# Editing a minibinder against DNA polymerase III subunit delta

The target was DNA polymerase III subunit delta from Bacteria candidate phyla.

Target sequence: MIQSTIMTYLIVGNSQEKIKGKIRELIIKLWSRGVAEDILEKESPDIHILNGSNLNSIGIEDVKGLQKEMVYSPFKELVQIAIVFHAEKLTTQAQNSFLKTLEESGNNNIYILVTPHERILLPTILSRSLKIYTQQEREVLDDLNAKDLLEMDLIDAFNKIEVISKSKESTEYFLKQLELYFQGILEEKIGKGIDVKDVHTFIQQIVNTRAKIQANGNKRLLLEGLFLDLTREIAP

Starting binder sequence: SLEEELEELEQEAEELGKSNSVEAGYDIWDKFMELNEKIEEEGDEELEERLEQLVFYLVKEIQEIKEAIEERRRRR

Modelled complex:
Amino acid sequence: MIQSTIMTYLIVGNSQEKIKGKIRELIIKLWSRGVAEDILEKESPDIHILNGSNLNSIGIEDVKGLQKEMVYSPFKELVQIAIVFHAEKLTTQAQNSFLKTLEESGNNNIYILVTPHERILLPTILSRSLKIYTQQEREVLDDLNAKDLLEMDLIDAFNKIEVISKSKESTEYFLKQLELYFQGILEEKIGKGIDVKDVHTFIQQIVNTRAKIQANGNKRLLLEGLFLDLTREIAP
Amino acid sequence: SLEEELEELEQEAEELGKSNSVEAGYDIWDKFMELNEKIEEEGDEELEERLEQLVFYLVKEIQEIKEAIEERRRRR
């Protein structure tokens, strides 16, 4: 269907090089021509950047400034592009203002949001955005360490869990890694004669979660719940 | 009703920031997980969407409370 045009893209990741590459790929597609590798470093009348890297927050006035630049038709290209770096710094008020703009925008205006933490954004923005992950499922699994994950903040962990939960295979691999981690702790505590009741409970929670997923429960929510259960008991 | 339970949970979540309590956030999450099971059994897509919106709000609030507690500890 040609009438349904994607107006908002969300690039999720931490690597500046991969992020720049994905943005460049989008610009090539959106402008239907090749562009230089340093397109984001050059002045273009049809690219407008709101960079949150040096800000504590991106407020409603910053968003309105960007919106003012997007009022006019594109100067040279098929579409003009607004890029918001560090979109996680958008205040709730700024996000609501942005959502209103997305609902009213014409086909000439494309918005690219960049963030390592998609879950901080309002669900209504997320549902209207085409998501582009700079990390593949395999890359997340290759870097996955149960101890490191359990020590992450909630948002980072939930972002990784969202990637893990996309397939039954990666979900089962993750559950196995958690199980092996706590089994190691159990063996260590038995060897030292330390109480193991908490570790047994954690392992049972993993087993119960696996069973619910095998019964076609919501993999993402079940893994998120398991993570919260495990981390609230571990924290001092 | 499930809609009423969801509305009550949404109100509790809005008040979470005032409490400055991570434990209150975890209590709300537990209620959310129980409610989610009931809503999935009913198959109500509208309530499922509202529940997804509540997840994002809860995660943000809990993380902000945790960060505020960490900041206060550093200042002492």
């Amino acid at each position: 269907m040609i009438q349904s045009t994607i107006m908002t893209y969300l690039i999720v990741g931490n690597s500046q090089e991969k992020i720049k590459g994905k943005i460049r790929e989008l610009i090539i597609k959106l402008w239907s021509r090749g562009v230089a590798e340093d397109i984001l470093e050059k002045e273009s009348p049809d690219i407008h950047i709101l960079n949150g890297s040096n800000l504590n927050s991106i407020g409603i006035e910053d968003v309105k400034g960007l919106q003012k630049e997007m009022v006019y038709s594109p100067f040279k290209e098929l579409v003009q592009i607004a890029i918001v770096f560090h979109a996680e710094k958008l205040t709730t008020q700024a996000q609501n203002s942005f959502l209103k703009t997305l609902e009213e925008s014409g086909n000439n205006n494309i918005y690219i949001l960049v963030t390592p933490h998609e879950r901080i954004l309002l669900p209504t923005i997320l549902s209207r955005s085409l998501k582009i992950y700079t990390q593949q499922e395999r890359e997340v699994l290759d870097d996955l360490n149960a101890k490191d994950l359990l020590e992450m903040d909630l948002i980072d962990a939930f972002n990784k869990i969202e990637v893990i939960s996309k397939s039954k295979e990666s979900t089962e691999y993750f559950l196995k890694q958690l199980e092996l981690y706590f089994q190691g702790i159990l063996e260590e505590k038995i060897g030292k004669g330390i109480d193991v009741k908490d570790v047994h409970t954690f392992i049972q929670q993993i087993v119960n979660t696996r069973a619910k997923i095998q019964a076609n429960g919501n993999k993402r929510l079940l893994l998120e719940g398991l993570f919260l259960d495990l981390t609230r008991e571990i924290a001092p | 009703s499930l809609e009423e339970e969801l509305e009550e949970l949404e109100q509790e979540a809005e008040e979470l920031g005032k409490s400055n309590s991570v434990e209150a956030g975890y209590d709300i999450w537990d209620k959310f997980m129980e409610l989610n099971e009931k809503i999935e059994e009913e198959g109500d897509e509208e309530l499922e969407e509202r529940l997804e919106q509540l997840v994002f709000y809860l995660v943000k609030e809990i993380q902000e409370i945790k960060e505020a507690i960490e900041e206060r500890r550093r200042r002492r």

Every structure and effect on binding described here came from a prediction model, so each is a plausible estimate rather than a measurement.

## 1. F56Y

The first candidate, F56Y on binder helix 3, came out level with the starting sequence in the prediction. The phenylalanine had rested against target R119, and the tyrosine kept that contact while also reaching target I120 and L122. Tyrosine preserves the aromatic ring, which probably explains why it was tolerated, but the wider contact brought no clear benefit. The starting design remained the parent sequence.

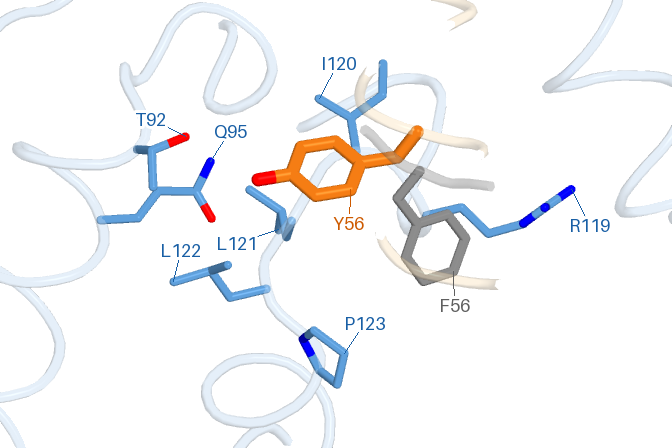
F56Y near target R119, I120 and L122, with the old side chain in gray, the new one in orange and the target's residues in blue. These views use one predicted model apiece and draw its polar contacts as dashes; the discussion ignores those that don't recur across predictions.

## 2. M33L, E52D, F56V and K66R

Making M33L, E52D, F56V and K66R together put the candidate far behind in the prediction. In the parent sequence, M33 on helix 2 lay against target L222. On helix 3, E52 formed a salt bridge with target R220, F56 touched target R119, and K66 only grazed target L154.

The edited binder could not be placed reliably on the target, so there were no new contacts to compare. Shortening several interface side chains at once may have spoiled the fit, but no single edit could be blamed. None was kept.

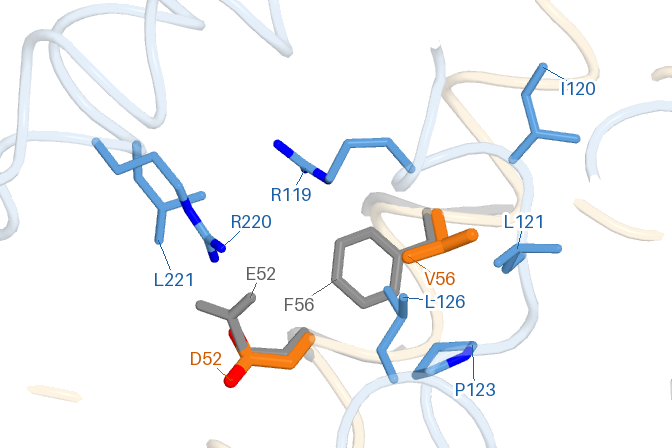
F56V and E52D, with the candidate laid onto the parent's pose near target R119, I120, R220 and L221.

## 3. W29F

W29F, on helix 2, came out far ahead in the prediction. The tryptophan had spread across target F158, E224, G225 and L228, whereas the smaller phenylalanine sat on just G225 and L228. Elsewhere, binder M33 and N36 met target L221 as binder F32 left it, and binder E40 gained a hydrogen bond to the backbone of target N218.

A glycine in a helix, like target G225, leaves a shallow hollow that a flat ring can cover. Phenylalanine plausibly covered it while letting the rest of helix 2 settle in a way the bulkier tryptophan had prevented. This candidate became the parent sequence.

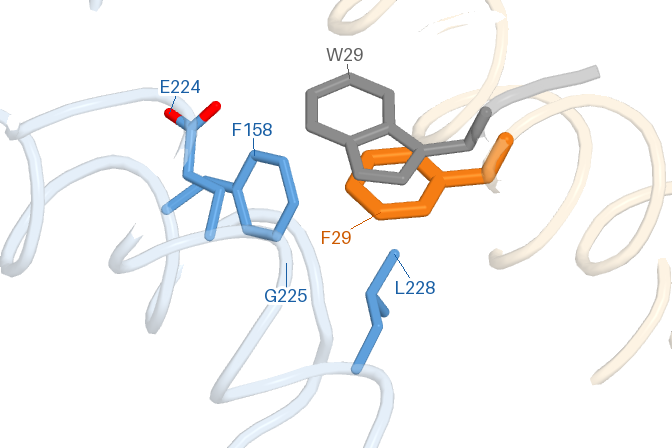
W29F with target F158, E224, G225 and L228.

## 4. V59A

With V59A on helix 3, the candidate moved ahead of its parent in the prediction. Valine had touched target L154 and F158, and alanine retained only F158. Binder Y57 also lost touch with target I120, but binder M33, E40 and E48 gained contacts with target G225, G217 and N218, respectively.

Those gains lay away from the edit, suggesting that removing the branched side chain let the binder seat itself better overall. Alanine's greater preference for helices may also have helped. V59A joined W29F in the parent sequence.

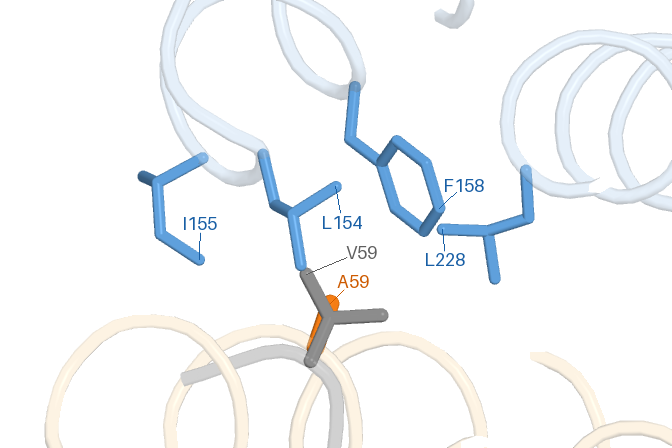
V59A beside target L154, I155, F158 and L228.

## 5. E52Q

The prediction placed E52Q behind the parent sequence. This helix 3 glutamate had been doing several jobs: forming a salt bridge with target R220, hydrogen bonding to target N218, and lying along target R220 and L221. Glutamine kept the hydrogen bond and still touched R220, but lost the salt bridge and the L221 contact. Since the two side chains are nearly the same size, the missing negative charge was the likeliest cause. E52 stayed.

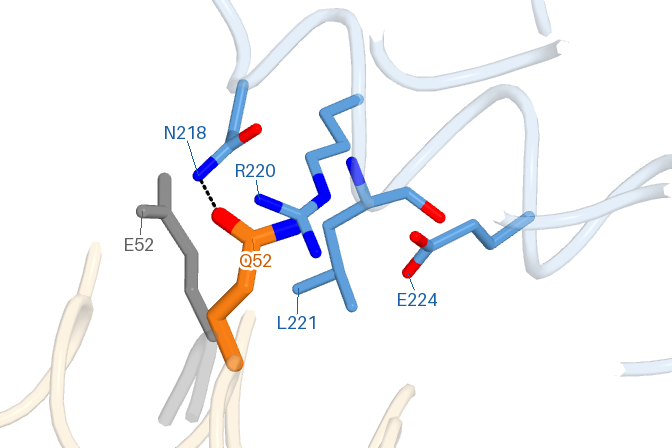
E52Q among target N218, R220, L221 and E224.

## 6. D30N

D30N, on helix 2, came out behind in the prediction. The aspartate had mixed surroundings, with a salt bridge to target R232 and the like charge of target D229 close by. Asparagine removed both interactions and made no consistent contact of its own. Binder F29 picked up target E224, but the contacts that binder M33, E40 and E48 had gained with V59A disappeared. The attraction to R232 apparently outweighed any repulsion from D229, and the edit was dropped.

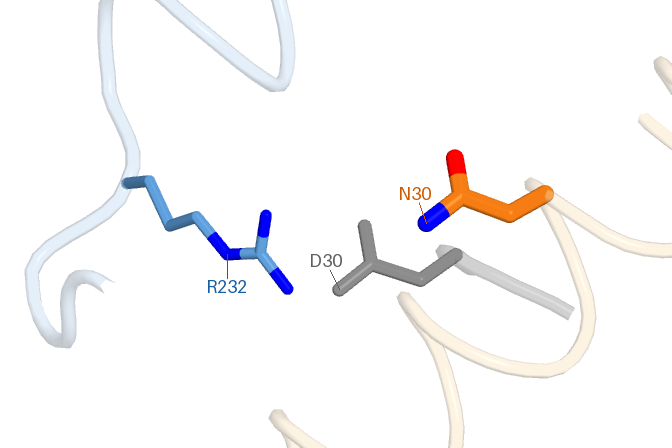
D30N next to target R232.

## 7. Q53D

Q53D made little difference to the prediction. The glutamine on helix 3 had only brushed target P123, while the aspartate formed a salt bridge with target R119. An ion pair at the edge of an interface competes with water and often adds little, which may have been the case here. The parent sequence kept Q53.

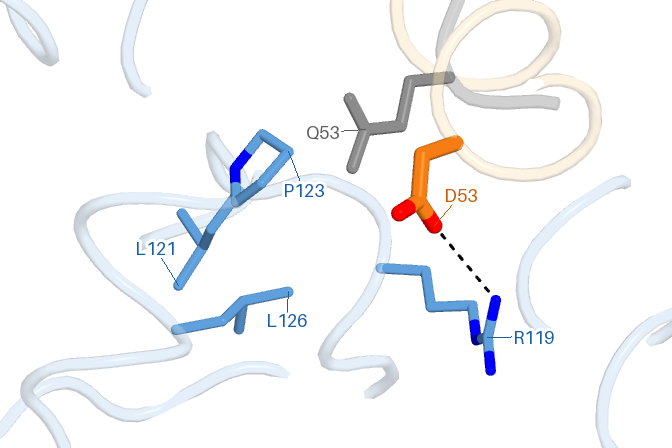
Q53D with target R119, L121, P123 and L126.

## 8. E52D

Tried alone, E52D fell behind the parent sequence in the prediction. Aspartate preserved the salt bridge with target R220 and added a backbone hydrogen bond with target R119, but gave up glutamate's contacts with target N218 and L221. Binder E48 also lost its hold on N218, and binder E40 came away from target G217.

Charge alone therefore seemed insufficient at position 52. Taken with E52Q, this suggested that the site needed both the negative charge and glutamate's extra methylene of reach. The edit was not kept.

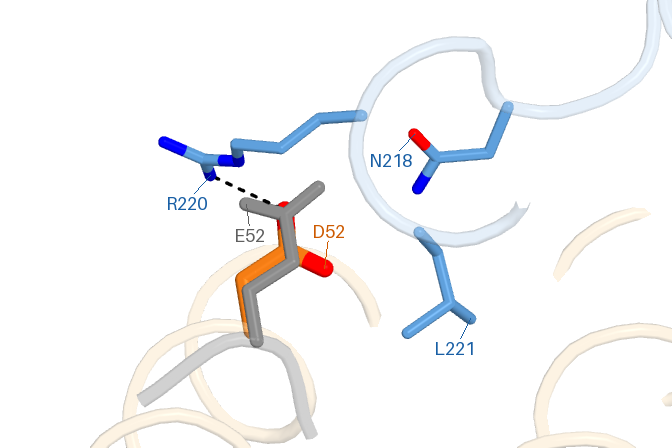
E52D beside target N218, R220 and L221.

## 9. E40D

The E40D candidate finished about even with its parent in the prediction. Either acid at this helix 2 position leaned on target G217 and hydrogen bonded to the backbone of target N218. Unlike at position 52, the shorter side chain could still do the same work, which fitted the unchanged result. E40 remained in the parent sequence.

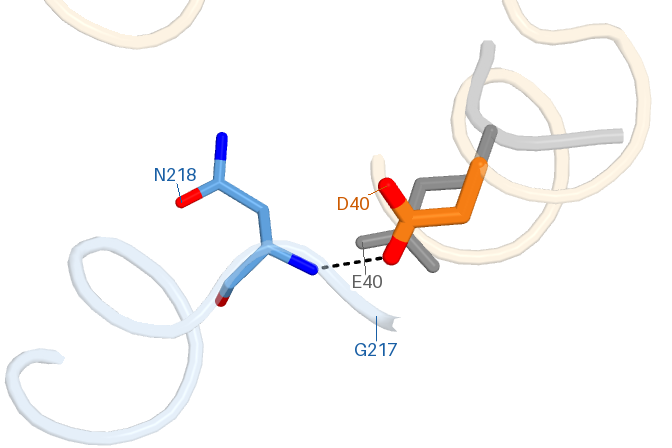
E40D next to target G217 and N218.

## 10. K60M

K60M, on helix 3, came out neither ahead nor behind in the prediction. Lysine had made only glancing contact with target I120 and I155, and methionine settled against both. A nonpolar side chain is a reasonable match for isoleucines, so the contacts did not explain the lack of a gain. The parent sequence was unchanged.

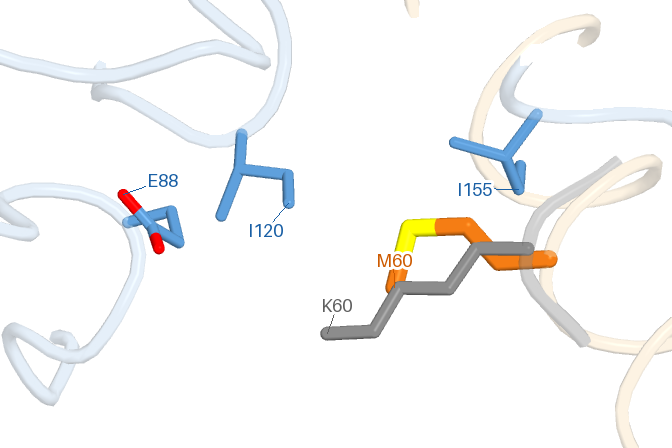
K60M with target E88, I120 and I155.

## 11. F29L, M33N, Q63N and R73Q

The combination of F29L, M33N, Q63N and R73Q landed far behind in the prediction. On helix 2, L29 kept target L228 but traded target G225 for D229. N33 hydrogen bonded to that same aspartate, abandoning methionine's contacts with target L221, L222 and G225. On helix 3, N63 hydrogen bonded to target D153 instead of the backbone of target L154, though it still touched the leucine. Position 73 had no stable contact before or after.

Binder Y26 gained hydrogen bonds with target T231 and R232, while binder E48 and E52 lost contacts with target N218, and binder V55 left target L221. Stripping nonpolar cover from the target helix was a plausible cause, although the edits' individual effects could not be separated. All were discarded.

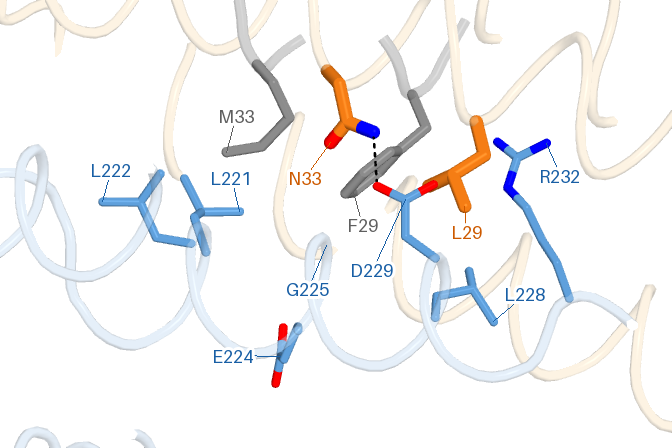
F29L and M33N along target L221, L222, G225, L228 and D229.

## 12. F56Y

F56Y, now on a parent carrying W29F and V59A, again drew level in the prediction. In this background the phenylalanine already touched target R119, I120, I155 and F158. Tyrosine kept them all, reached target H117 and hydrogen bonded to target N159. The new bond may only have repaid the cost of taking the hydroxyl out of water. The parent sequence did not change.

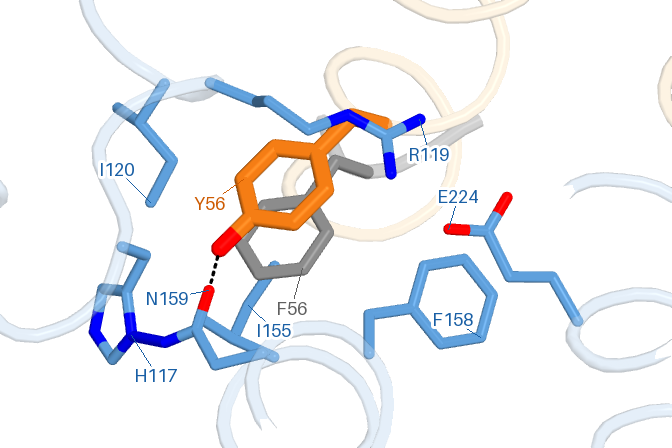
F56Y among target H117, R119, I120, I155, F158 and N159.

## 13. E52N

E52N trailed the parent sequence in the prediction. Asparagine touched target R220 and made a backbone hydrogen bond with target R119, but lacked glutamate's salt bridge and its contacts with target N218 and L221. Binder F29 gained contacts with target L221 and E224, while the losses elsewhere included the salt bridge between binder E37 and target K212.

Being both shorter and neutral, asparagine lacked each of the properties that had seemed to matter here. Glutamate was retained.

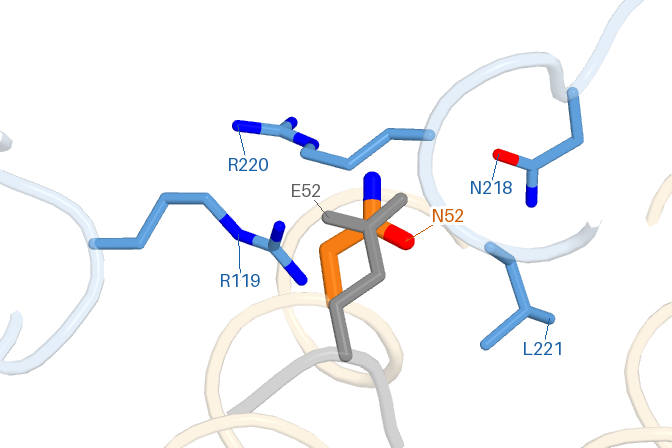
E52N near target R119, N218, R220 and L221.

## 14. F29Q

With F29Q, the candidate came out far behind in the prediction. Where the ring had covered target G225 and L228, glutamine still touched L228 and formed hydrogen bonds to the G225 backbone and target D229. The binder shifted on the target, and its M33 and V55 left target L221 as its F32 moved in.

The added hydrogen bonds evidently did not make up for the ring. This patch seemed to prefer a flat, nonpolar side chain, though one smaller than tryptophan. F29 stayed.

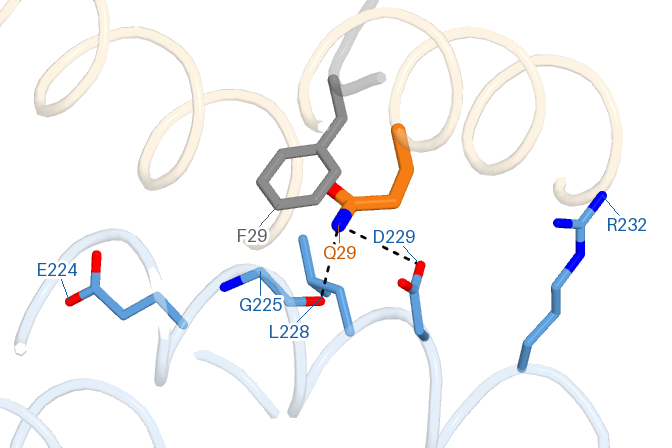
F29Q with target E224, G225, L228, D229 and R232.

## 15. E49K, Q53D, F56Y and R76Q

Together, E49K, Q53D, F56Y and R76Q came out ahead in the prediction. Of the new residues, only Y56 engaged the target consistently. It kept target I155 and F158, let go of target R119 and I120, and hydrogen bonded to target N159. D53 lost glutamine's light touch on target P123, while position 49 on helix 3 and position 76 at the binder's tail had no lasting contact in either form. Binder E48 also lost some contact with target N218.

The contacts did not account for the gain. Q53D and F56Y had each been neutral alone on this same parent, and the other edits were never isolated, so the credit belonged to the set. All four entered the parent sequence.

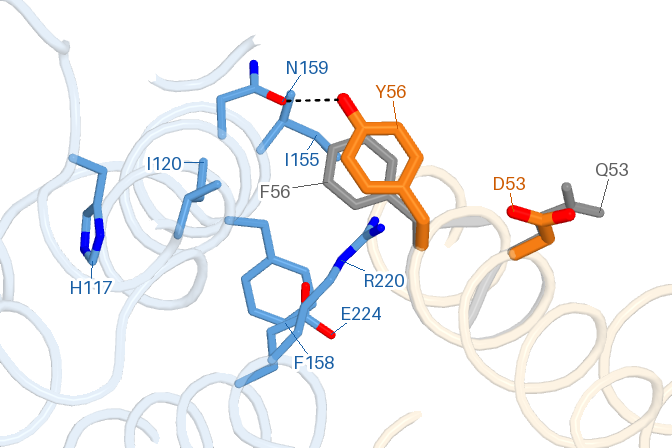
F56Y and Q53D near target I120, I155, F158, N159 and R220.

## 16. E64K

E64K left the prediction essentially where it was. Neither glutamate nor lysine at this helix 3 position made a persistent contact with the target, which probably explained why reversing the charge mattered so little. The edit was not carried forward.

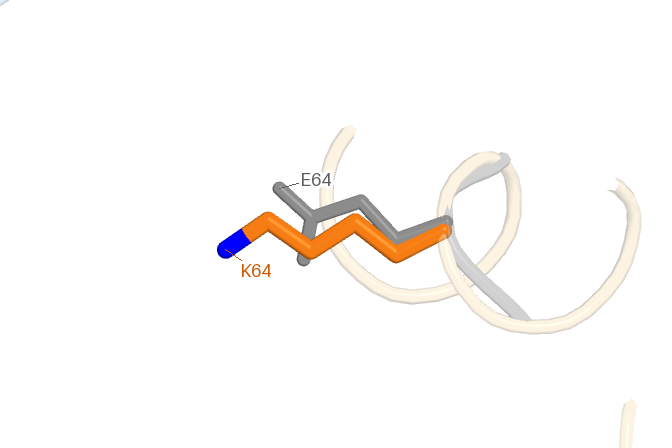
E64K, with the old binder laid onto the new pose and no target residue close enough to be drawn.

## The final design and what the predictions favored

Candidate 15 was the best overall. It carried W29F, E49K, Q53D, F56Y, V59A and R76Q, came out far ahead of the start in the prediction, and had a confidently modelled interface.

Final binder sequence: SLEEELEELEQEAEELGKSNSVEAGYDIFDKFMELNEKIEEEGDEELEKRLEDLVYYLAKEIQEIKEAIEERRRRQ

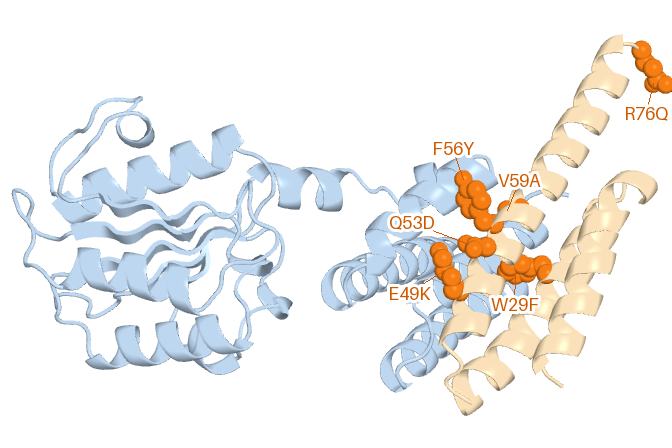
The whole final complex, with the target in pale blue, the binder in pale orange and the side chains that differ from the start as orange spheres.

The predictions favored nonpolar cover of the right size over target L221, L222, G225 and L228. Phenylalanine at binder position 29 did far better than either tryptophan or glutamine. Binder M33, N36, L51 and V55 completed that cover, although none was tested alone. Against the target's L154, I155 and F158 patch, alanine was preferred to valine at binder position 59, and either phenylalanine or tyrosine served at 56.

Around these patches, the predictions favored acids facing the target's arginines: binder D30 for R232, and binder E52, with its full length, for R220. Binder position 40 accepted either acid, and the single edits at 53, 60 and 64 changed little.

The things to avoid, by these predictions, were excess bulk at 29 or 59, a polar replacement for the ring at 29, neutralizing 30 or 52, and shortening 52. An extra hydrogen bond or salt bridge was not in itself a sign of better predicted binding.